Researcher: The target is a putative beta-lactamase-inhibitor-like PepSY-like domain-containing protein from Parapedobacter.

Target sequence: MLQEFLISQVFPVLGLYFVGVTKYTDMKKLLLGLTVITFISLSAVGQDAQRRGVPAVVLNAFQQQFPKARQVEWEKKKDGNYEVEFDIGLISRDHQAIISPEGKVLRYEEEITSSSLPDAVKTQIKTEFAEYRIGDVKKIEVDGKITYAVELDNRYGDLKVDFDPEGKIVKERMD

Starting minibinder: EEEEEEEEEAEESGLTPEQRQYVRKVYRIFAKQINRFADEGGDLETVAQLRKALLKMIPELEKAL

The two are predicted to dock like this:
Amino acid sequence: MLQEFLISQVFPVLGLYFVGVTKYTDMKKLLLGLTVITFISLSAVGQDAQRRGVPAVVLNAFQQQFPKARQVEWEKKKDGNYEVEFDIGLISRDHQAIISPEGKVLRYEEEITSSSLPDAVKTQIKTEFAEYRIGDVKKIEVDGKITYAVELDNRYGDLKVDFDPEGKIVKERMD
Amino acid sequence: EEEEEEEEEAEESGLTPEQRQYVRKVYRIFAKQINRFADEGGDLETVAQLRKALLKMIPELEKAL
């Protein structure tokens, strides 16, 4: 709404203003006109950030917990929570969080290498899933509890297994 | 009559492409039933046993082809 108002109201006025200036308008009036246009543009930029629909309390919670995040992308979920994908450092996007409308981080996911899995998880995979190849690996944190979501592939299909840090299988699903 | 100069001898199973697709279809059918058992409240120990049984059955199916 604000951006459409600026476009429909400002651009015609801007054109008229330039015509008036070419008729030897006072330099003070020209400087004043440029200042007003700049001020309006800055206000529209601030409004655009809020039009993504992410509440300030959520943005503040995210900034406080992930101050070095970059390439930040937001999505509002159907349940009213906010999903954010981001990078930390120069590595590609491999971080995701779910944040409540009240600003509580409900879930955090980080893509990791298989070498970063706990030794107990690596041992369990070698023991119970020797016929599979390790694919994508994620570290997931919910309320301070950590699980590892591991994709395991073979020539017939994929298997997704969640492990606790001690290597216990928490969930298993064939795709 | 078969394309013996084809790279089929590099296959781990020795099956034709159609036979491999058939084996994958059988695998997917059983995998869906295992997932349904889990979705209906089946315990993880039994899910793991069913998965292991499926993986034992598939090589036997391949040998029979």
């Amino acid at each position: 709404m604000l951006q459409e108002f600026l476009i429909s109201q400002v651009f015609p006025v801007l054109g008229l203003y330039f015509v008036g200036v070419t008729k030897y308008t006072d330099m003070k009036k020209l400087l004043l006109g440029l200042t007003v246009i700049t001020f309006i543009s800055l206000s529209a930029v601030g409004q655009d950030a809020q039009r993504r629909g992410v509440p300030a309390v959520v943005l503040n919670a995210f900034q406080q917990q992930f101050p070095k995040a970059r390439q930040v992308e937001w999505e509002k979920k159907k349940d009213g929570n906010y999903e954010v994908e981001f990078d930390i450092g120069l590595i590609s996007r491999d971080h995701q969080a779910i944040i409540s409308p009240e600003g509580k981080v409900l879930r955090y996911e980080e893509e990791i290498t298989s070498s970063s899995l706990p030794d107990a998880v690596k041992t369990q995979i070698k023991t119970e899933f020797a016929e599979y190849r390790i694919g994508d690996v994620k570290k997931i944190e919910v309320d301070g509890k950590i699980t590892y979501a591991v994709e395991l592939d073979n020539r017939y299909g994929d298997l997704k297994v969640d492990f606790d840090p001690e290597g216990k299988i928490v969930k298993e699903r064939m795709d | 009559e078969e394309e013996e100069e084809e790279e089929e001898e590099a296959e781990e199973s020795g099956l034709t492409p159609e036979q491999r697709q058939y084996v994958r279809k059988v695998y997917r059918i059983f995998a869906k039933q295992i997932n349904r058992f889990a979705d209906e409240g089946g315990d993880l120990e039994t899910v793991a046993q069913l998965r292991k049984a499926l993986l034992k059955m598939i090589p036997e199916l391949e040998k029979a082809l």

All structures and binding effects discussed here are computed predictions, not measurements.

Would glycine in place of the binder's Ser13, with lysine in place of Leu44, disrupt binding?

Modeller: Yes, predicted binding is weaker, so the starting design remains the running best. Position 13 has no steady target contact either way. Leu44 lies against the target's Val170 and Lys171, whereas lysine keeps only Val170, and the binder shifts. A positive charge may be unwelcome beside Lys171, though the glycine could also matter.

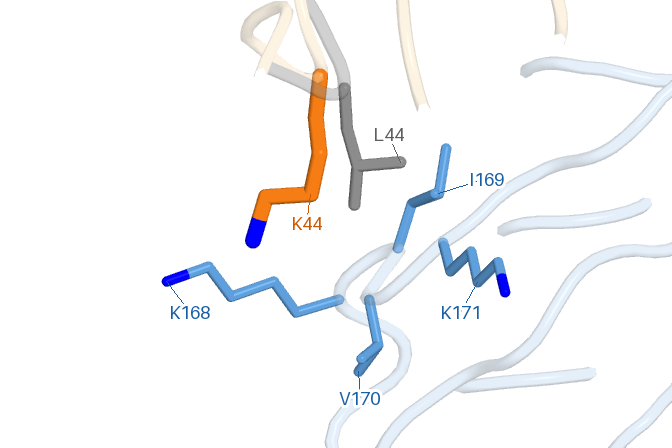
Lysine in place of Leu44 near target Val170 and Lys171, with the old side chain gray, the new one orange and target residues blue. Each close-up shows one of several predicted models, with close polar atoms joined by dashes; the discussion ignores those that don't recur across predictions.

Researcher: Would methionine in place of Arg20, with histidine in place of Tyr27, make a stronger or a weaker candidate?

Modeller: Stronger, by prediction, and both substitutions carry forward. Arg20 has no steady contact, but methionine meets the target's Arg155 and Tyr156. Histidine keeps target Tyr156 and gives up Met174. The binder repositions, letting its Arg24 touch Tyr156 and hydrogen-bond to the Arg155 backbone. An uncharged side chain at 20 may approach the positive Arg155 more easily, but neither substitution can take sole credit.

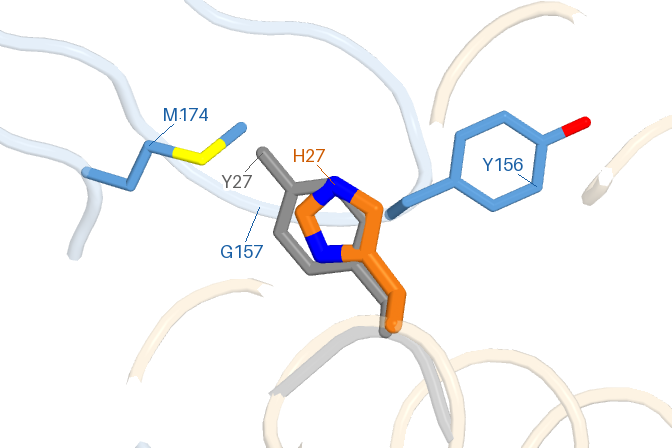
Histidine in place of Tyr27, with target Tyr156, Gly157 and Met174.

Researcher: Rate aspartate in place of Arg24, with isoleucine in place of Leu44, as positive, negative or null for affinity.

Modeller: Most likely negative, as modelled, so neither is kept. Aspartate loses Arg24's hold on target Arg155 and Tyr156. The binder's Met20 and Val23 also leave that loop, although His27 gains a hydrogen bond to its backbone. Isoleucine trades target Val170 for Ile169 and Glu172. The loosened grip on the loop is a plausible cause.

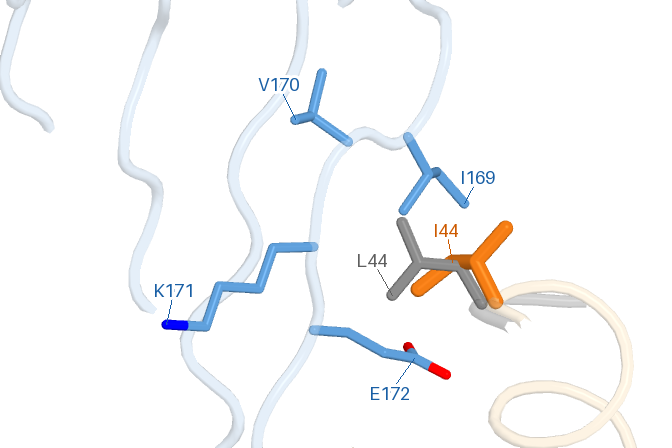
Isoleucine in place of Leu44, with target Ile169 through Glu172.

Researcher: Is it correct that glutamate in place of Asp39, with tryptophan in place of Leu44, outperforms the running best?

Modeller: No, it is predicted to underperform and is dropped. Asp39 forms a salt bridge with target Arg173, which the longer glutamate only grazes. Tryptophan spreads from target Val170 to Glu172 and hydrogen-bonds to the Val170 backbone, while the binder's Glu9 reaches target Arg155. These additions may not repay the lost bridge, or the bulk itself may be costly.

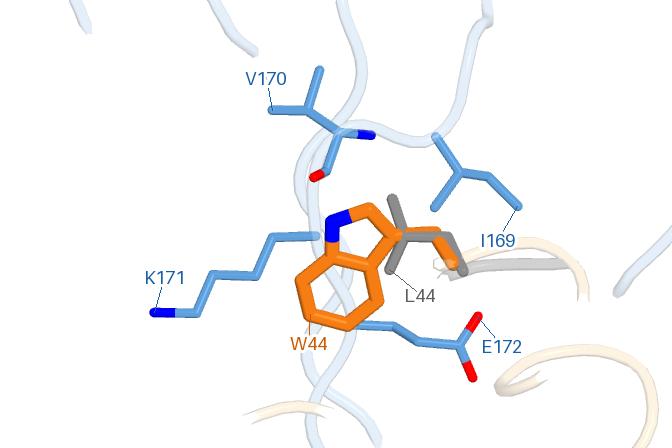
Tryptophan in place of Leu44, with target Ile169 through Glu172.

Researcher: True or false: tyrosine in place of His27, with proline in place of Leu44, changes binding very little.

Modeller: False; predicted binding deteriorates, and the running best stands. Tyrosine regains target Met174, but proline loses target Lys171, and the binder moves so that its Arg24 no longer rests against target Tyr156. Proline could disturb its helix, or the larger ring at 27 could unsettle the fit.

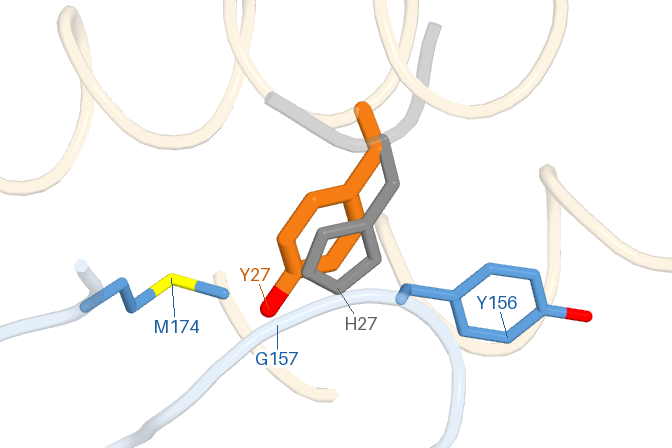
Tyrosine in place of His27, with target Tyr156, Gly157 and Met174.

Researcher: Would you expect arginine in place of Lys52, with proline in place of Glu62, to help the binder engage?

Modeller: No, modelled engagement seems unaffected, and neither is adopted. Arginine preserves the salt bridge to target Glu128. Proline gives up Glu62's salt bridge to target Arg155 and hydrogen bond to Tyr156. Either those interactions near the binder's end are dispensable, or new contacts compensate, such as its Arg51 with target Tyr132.

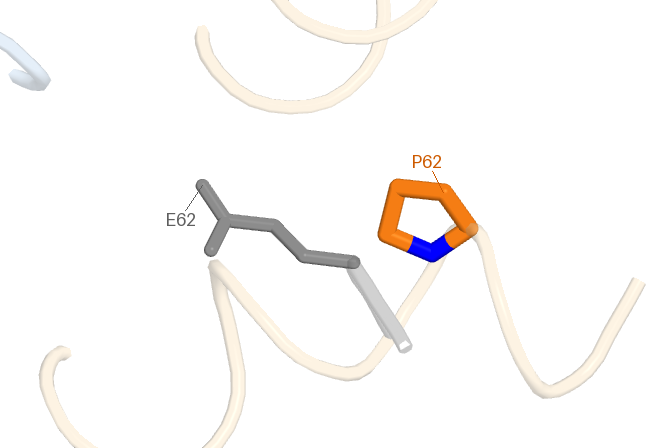
Proline in place of Glu62, with no target residue near enough to be drawn.

Researcher: Would lysine in place of Ala31, with tyrosine in place of Asp39, disrupt binding?

Modeller: Yes, severely in the predictions, so both are discarded. The binder has no reliable placement, leaving only the old contacts to reason from. Ala31 sits against target Met174, where a long, charged side chain may not fit, and tyrosine removes the charge that pairs with target Arg173.

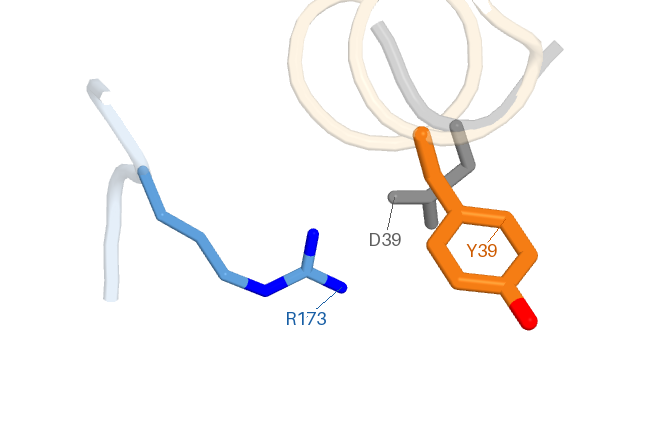
Tyrosine in place of Asp39, overlaid on the earlier pose beside target Arg173.

Researcher: Would serine in place of Thr16, with serine in place of Ile58, give a stronger or a weaker candidate?

Modeller: Stronger, the predictions suggest, and this becomes the running best. Position 16 makes no steady contact before or after. Serine at 58 touches target Tyr156 as isoleucine does, and a shift brings the binder's Pro59 against that ring too. A smaller side chain may let the helix settle there, though the pair's effects are not separated.

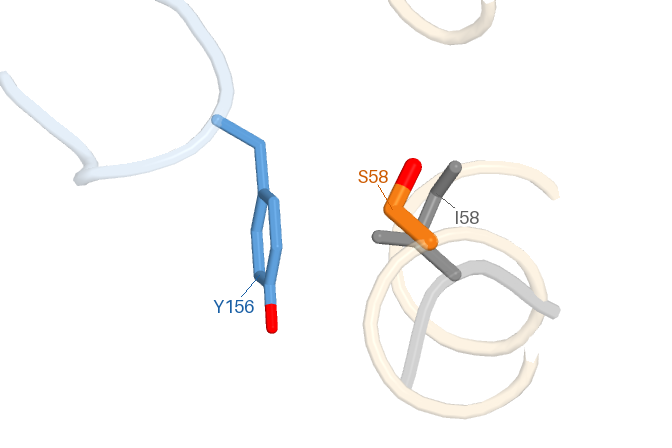
Serine in place of Ile58, beside target Tyr156.

Researcher: How would you rate threonine in place of Ile34, with glutamine in place of Glu62, for affinity?

Modeller: Strongly negative, as computed, so the running best stays. No dependable complex emerges. Threonine puts a smaller, polar group where Ile34 meets target Met174, and glutamine removes the charge facing target Arg155. Since proline at 62 is tolerated in an earlier design, suspicion falls more on position 34.

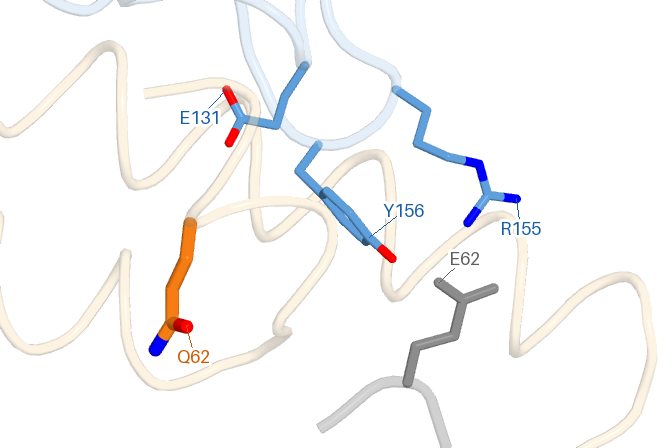
Glutamine in place of Glu62, overlaid on the earlier pose with target Glu131, Arg155 and Tyr156.

Researcher: Is it correct that methionine in place of Glu1, with glutamine in place of Pro59, outperforms the running best?

Modeller: Yes, it is predicted to, and both are retained. Position 1 has no steady contact either way, and glutamine keeps proline's contact with target Tyr156. As the binder resettles, its Leu55 moves from target Tyr132 to Tyr156, and its Arg51 loses a hydrogen bond to the target's Glu128 backbone. Removing a helical proline may help, but the contacts alone do not explain the gain.

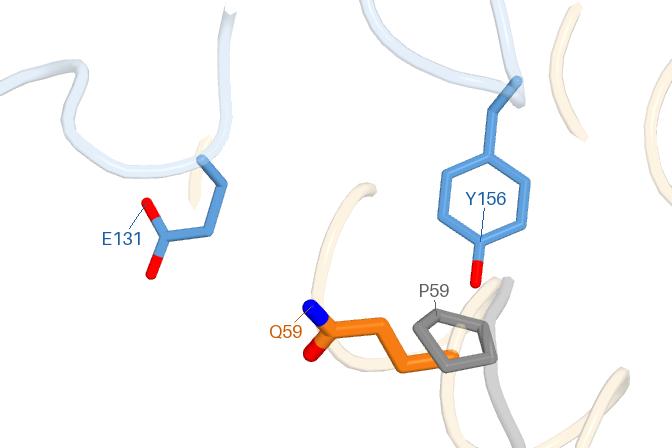
Glutamine in place of Pro59, with target Glu131 and Tyr156.

Researcher: True or false: alanine in place of Ser58, with methionine in place of Gln59, changes binding very little.

Modeller: True, by prediction, so Ser58 and Gln59 stay. Both positions still touch target Tyr156, and the binder's Leu55 regains target Tyr132. Polar groups therefore seem unnecessary for these contacts with the ring.

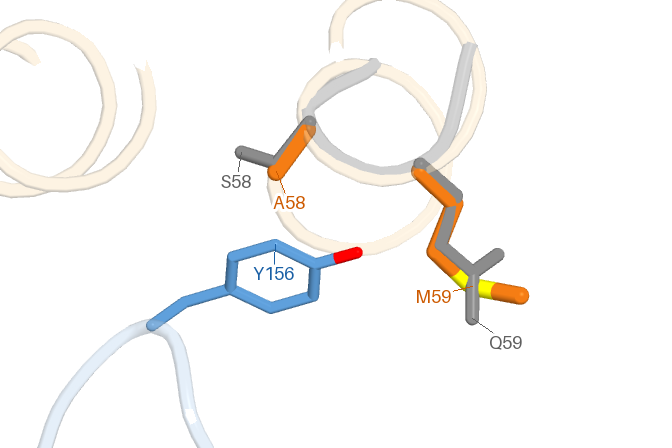
Alanine in place of Ser58 and methionine in place of Gln59, beside target Tyr156.

Researcher: Would you expect glutamate in place of Asp39, with glutamate in place of Leu55, to help engagement?

Modeller: No, it is expected to hinder engagement greatly, and neither is kept. The bound arrangement becomes uncertain. Leu55 lies against target Glu131 and Tyr156, so glutamate would sacrifice a nonpolar contact and bring like charges together. Glutamate at 39 may add to the damage, given its poor contact with target Arg173 earlier.

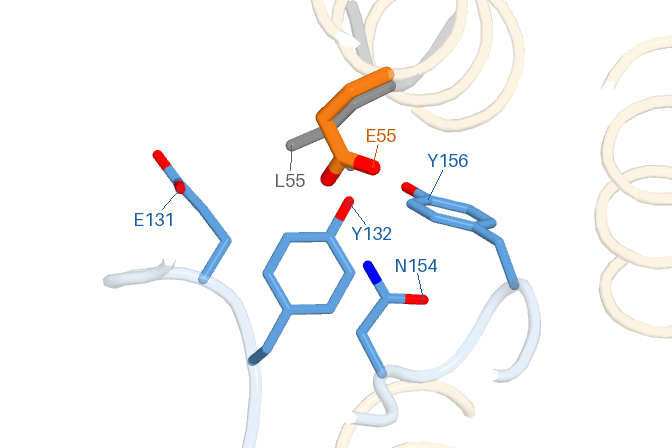
Glutamate in place of Leu55, overlaid on the earlier pose with target Glu131, Tyr132, Asn154 and Tyr156.

Researcher: Would isoleucine in place of Leu44, with asparagine in place of Leu54, disrupt binding?

Modeller: No, predicted binding looks undisturbed, and the running best is unchanged. Isoleucine adds target Ile169 and Lys171 to the Val170 contact. Binder positions 54 and 34 lose target Met174, while His27 picks it up. Gains and losses may cancel. This also hints that aspartate at 24 is the liability in the earlier design with isoleucine at 44.

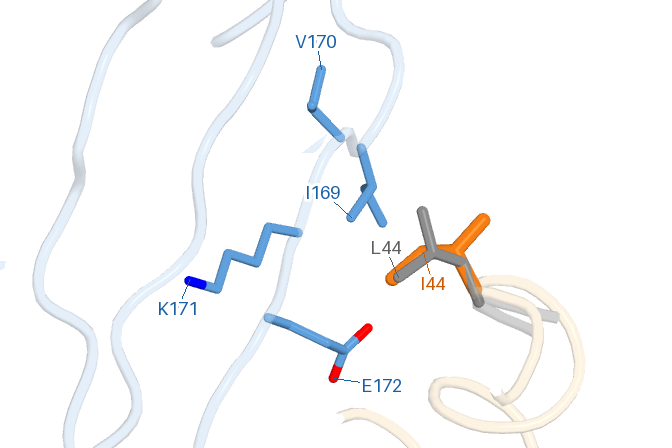
Isoleucine in place of Leu44, beside target Ile169, Val170, Lys171 and Glu172.

Researcher: Would leucine in place of Ile34, with glutamine in place of Arg51, be a stronger or a weaker candidate?

Modeller: Much weaker, as modelled, and it is set aside. No trustworthy placement remains. Arg51 lies along target Phe129, Leu159 and Met174 while forming a salt bridge with Glu172. The shorter, neutral glutamine probably cannot do both jobs, though leucine's different branching beside Met174 may also contribute.

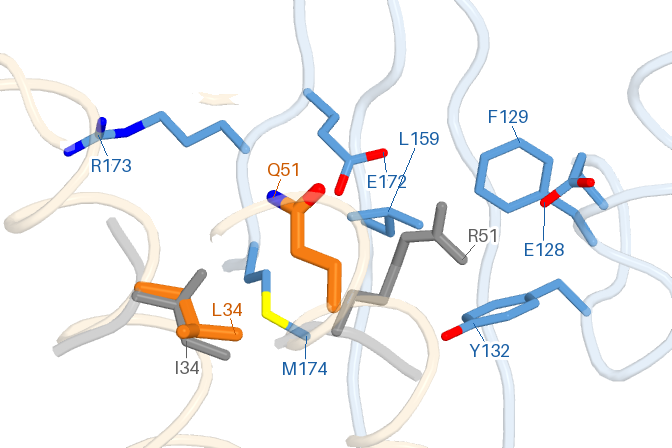
Glutamine in place of Arg51 and leucine in place of Ile34, overlaid on the earlier pose with target Phe129, Leu159, Glu172 and Met174.

Researcher: Rate lysine in place of Asp39, with tyrosine in place of Arg51, as positive, negative or null.

Modeller: Very negative for predicted affinity, so neither carries forward. The new contacts cannot be read with confidence. Lysine would face target Arg173 with a like charge, and tyrosine cannot reproduce the salt bridge to target Glu172. Either could account for the loss.

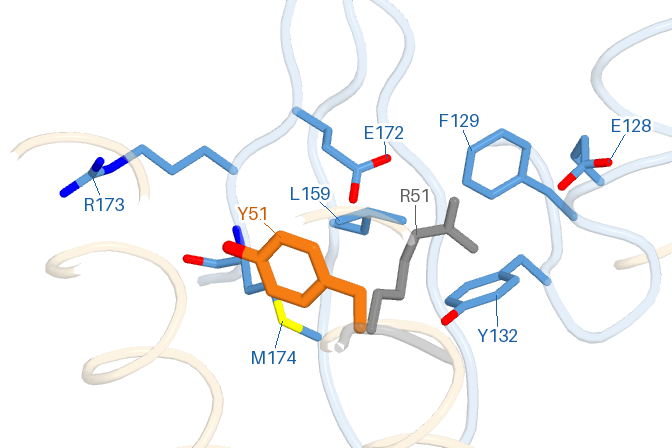
Tyrosine in place of Arg51, overlaid on the earlier pose with target Phe129, Leu159, Glu172 and Met174.

Researcher: Is it correct that methionine in place of Glu11, with arginine in place of Lys52, outperforms the running best?

Modeller: No, computed performance is on par, and the running best holds. Position 11 loses its backbone hydrogen bond to target Arg155. Arginine maintains the bridge to target Glu128, which the binder's Arg51 joins, and its Gln59 hydrogen-bonds to target Glu131. Again, either positive side chain seems to serve at 52.

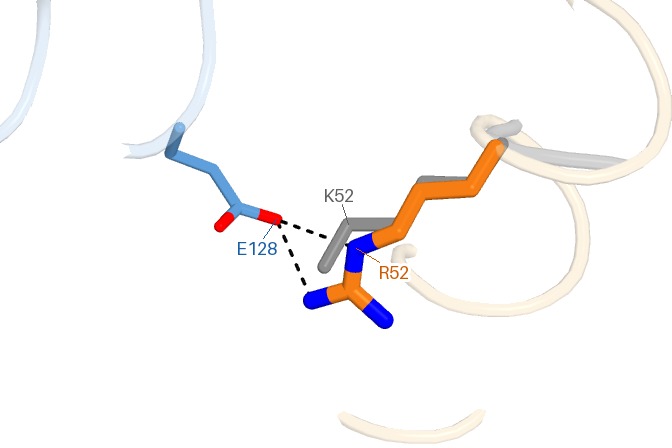
Arginine in place of Lys52, beside target Glu128.

Researcher: True or false: lysine in place of Ala31, with proline in place of Leu54, changes binding very little.

Modeller: False; predicted binding deteriorates sharply, and both are rejected. The binder finds no convincing position. Both original residues touch target Met174. Lysine may crowd that spot, and proline may break its helix. Asparagine at 54 gives up the same contact in a tolerated design, so that loss alone is an unlikely explanation.

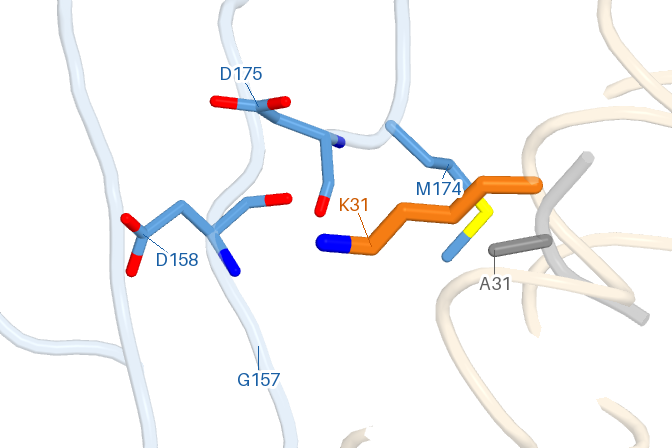
Lysine in place of Ala31, overlaid on the earlier pose with target Gly157, Asp158, Met174 and Asp175.

Researcher: Would you expect isoleucine in place of His27, with glutamine in place of Asp39, to help engagement?

Modeller: No, modelled engagement is far poorer, so His27 and Asp39 remain. The complex is too uncertain to inspect. Isoleucine replaces a flat ring against target Tyr156 with a branched group, and glutamine cannot form the salt bridge with target Arg173. Both are plausible costs.

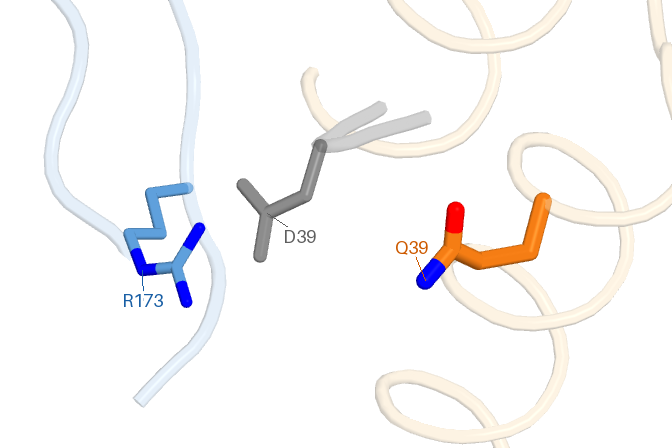
Glutamine in place of Asp39, overlaid on the earlier pose beside target Arg173.

Researcher: Would alanine in place of Glu11, with tyrosine in place of Asn35, disrupt binding?

Modeller: No, binding is predicted to be about the same, and neither is adopted. Position 11 lets go of target Arg155. Tyrosine exchanges Asn35's hydrogen bond to the target's Met174 backbone for one to Glu172, and also reaches Leu159. The binder's Lys32 gains Met174, while its Ile34 and Val47 lose their contacts and Asp39 loses its salt bridge. That bridge apparently can be spared when neighboring contacts reorganize.

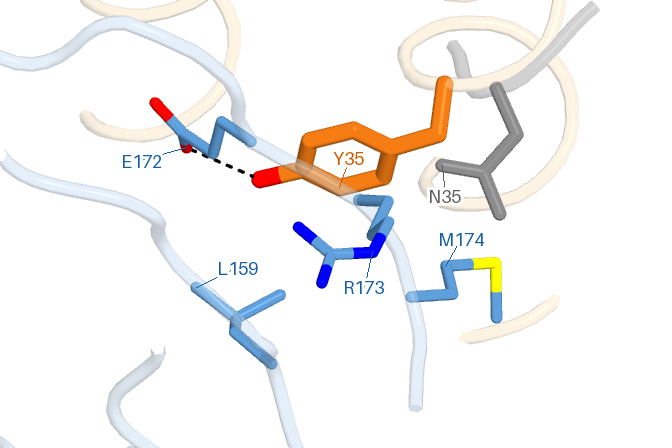
Tyrosine in place of Asn35, with target Leu159, Glu172, Arg173 and Met174.

Researcher: Which design is best overall?

Modeller: The one with methionine in place of Glu1 and Arg20, serine in place of Thr16 and Ile58, histidine in place of Tyr27, and glutamine in place of Pro59. It is predicted to bind far better than the start, with a confidently modelled interface.

Its sequence: MEEEEEEEEAEESGLSPEQMQYVRKVHRIFAKQINRFADEGGDLETVAQLRKALLKMSQELEKAL

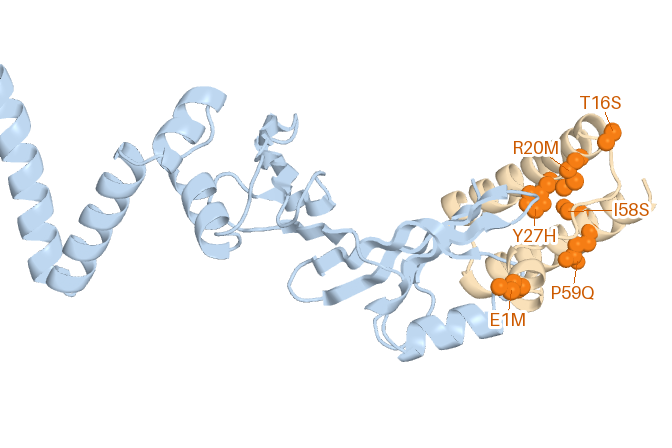
The whole final complex, with the target pale blue, the binder pale orange and side chains that differ from the start as orange spheres.

Researcher: What does this target want from a binder?

Modeller: The predictions favor two helices that enclose the target's Arg155 and Tyr156 loop and cover the strand from Val170 to Met174. At the loop, they favor a binder with methionine at 20, arginine at 24 to bond to the backbone, histidine at 27, nonpolar leucine at 55, a small residue at 58, and glutamine or methionine at 59.

Around target Met174, they favor the binder's small Ala31 and hydrophobic Ile34, with a hydrogen-bonding residue at 35. The binder's charges should complement the target's: Asp39 facing Arg173, the long Arg51 facing Glu172, and lysine or arginine at 52 facing Glu128. Leucine or isoleucine suits binder position 44, while its Glu11 and Glu62 appear more replaceable.

Designs fare worse in the predictions with lysine at 31, an acid at 24 or 55, proline at 44 or 54, lysine or tryptophan at 44, isoleucine at 27, or any replacement tried at 34, 39 or 51. Because every substitution comes with a partner, each single-position preference remains an inference.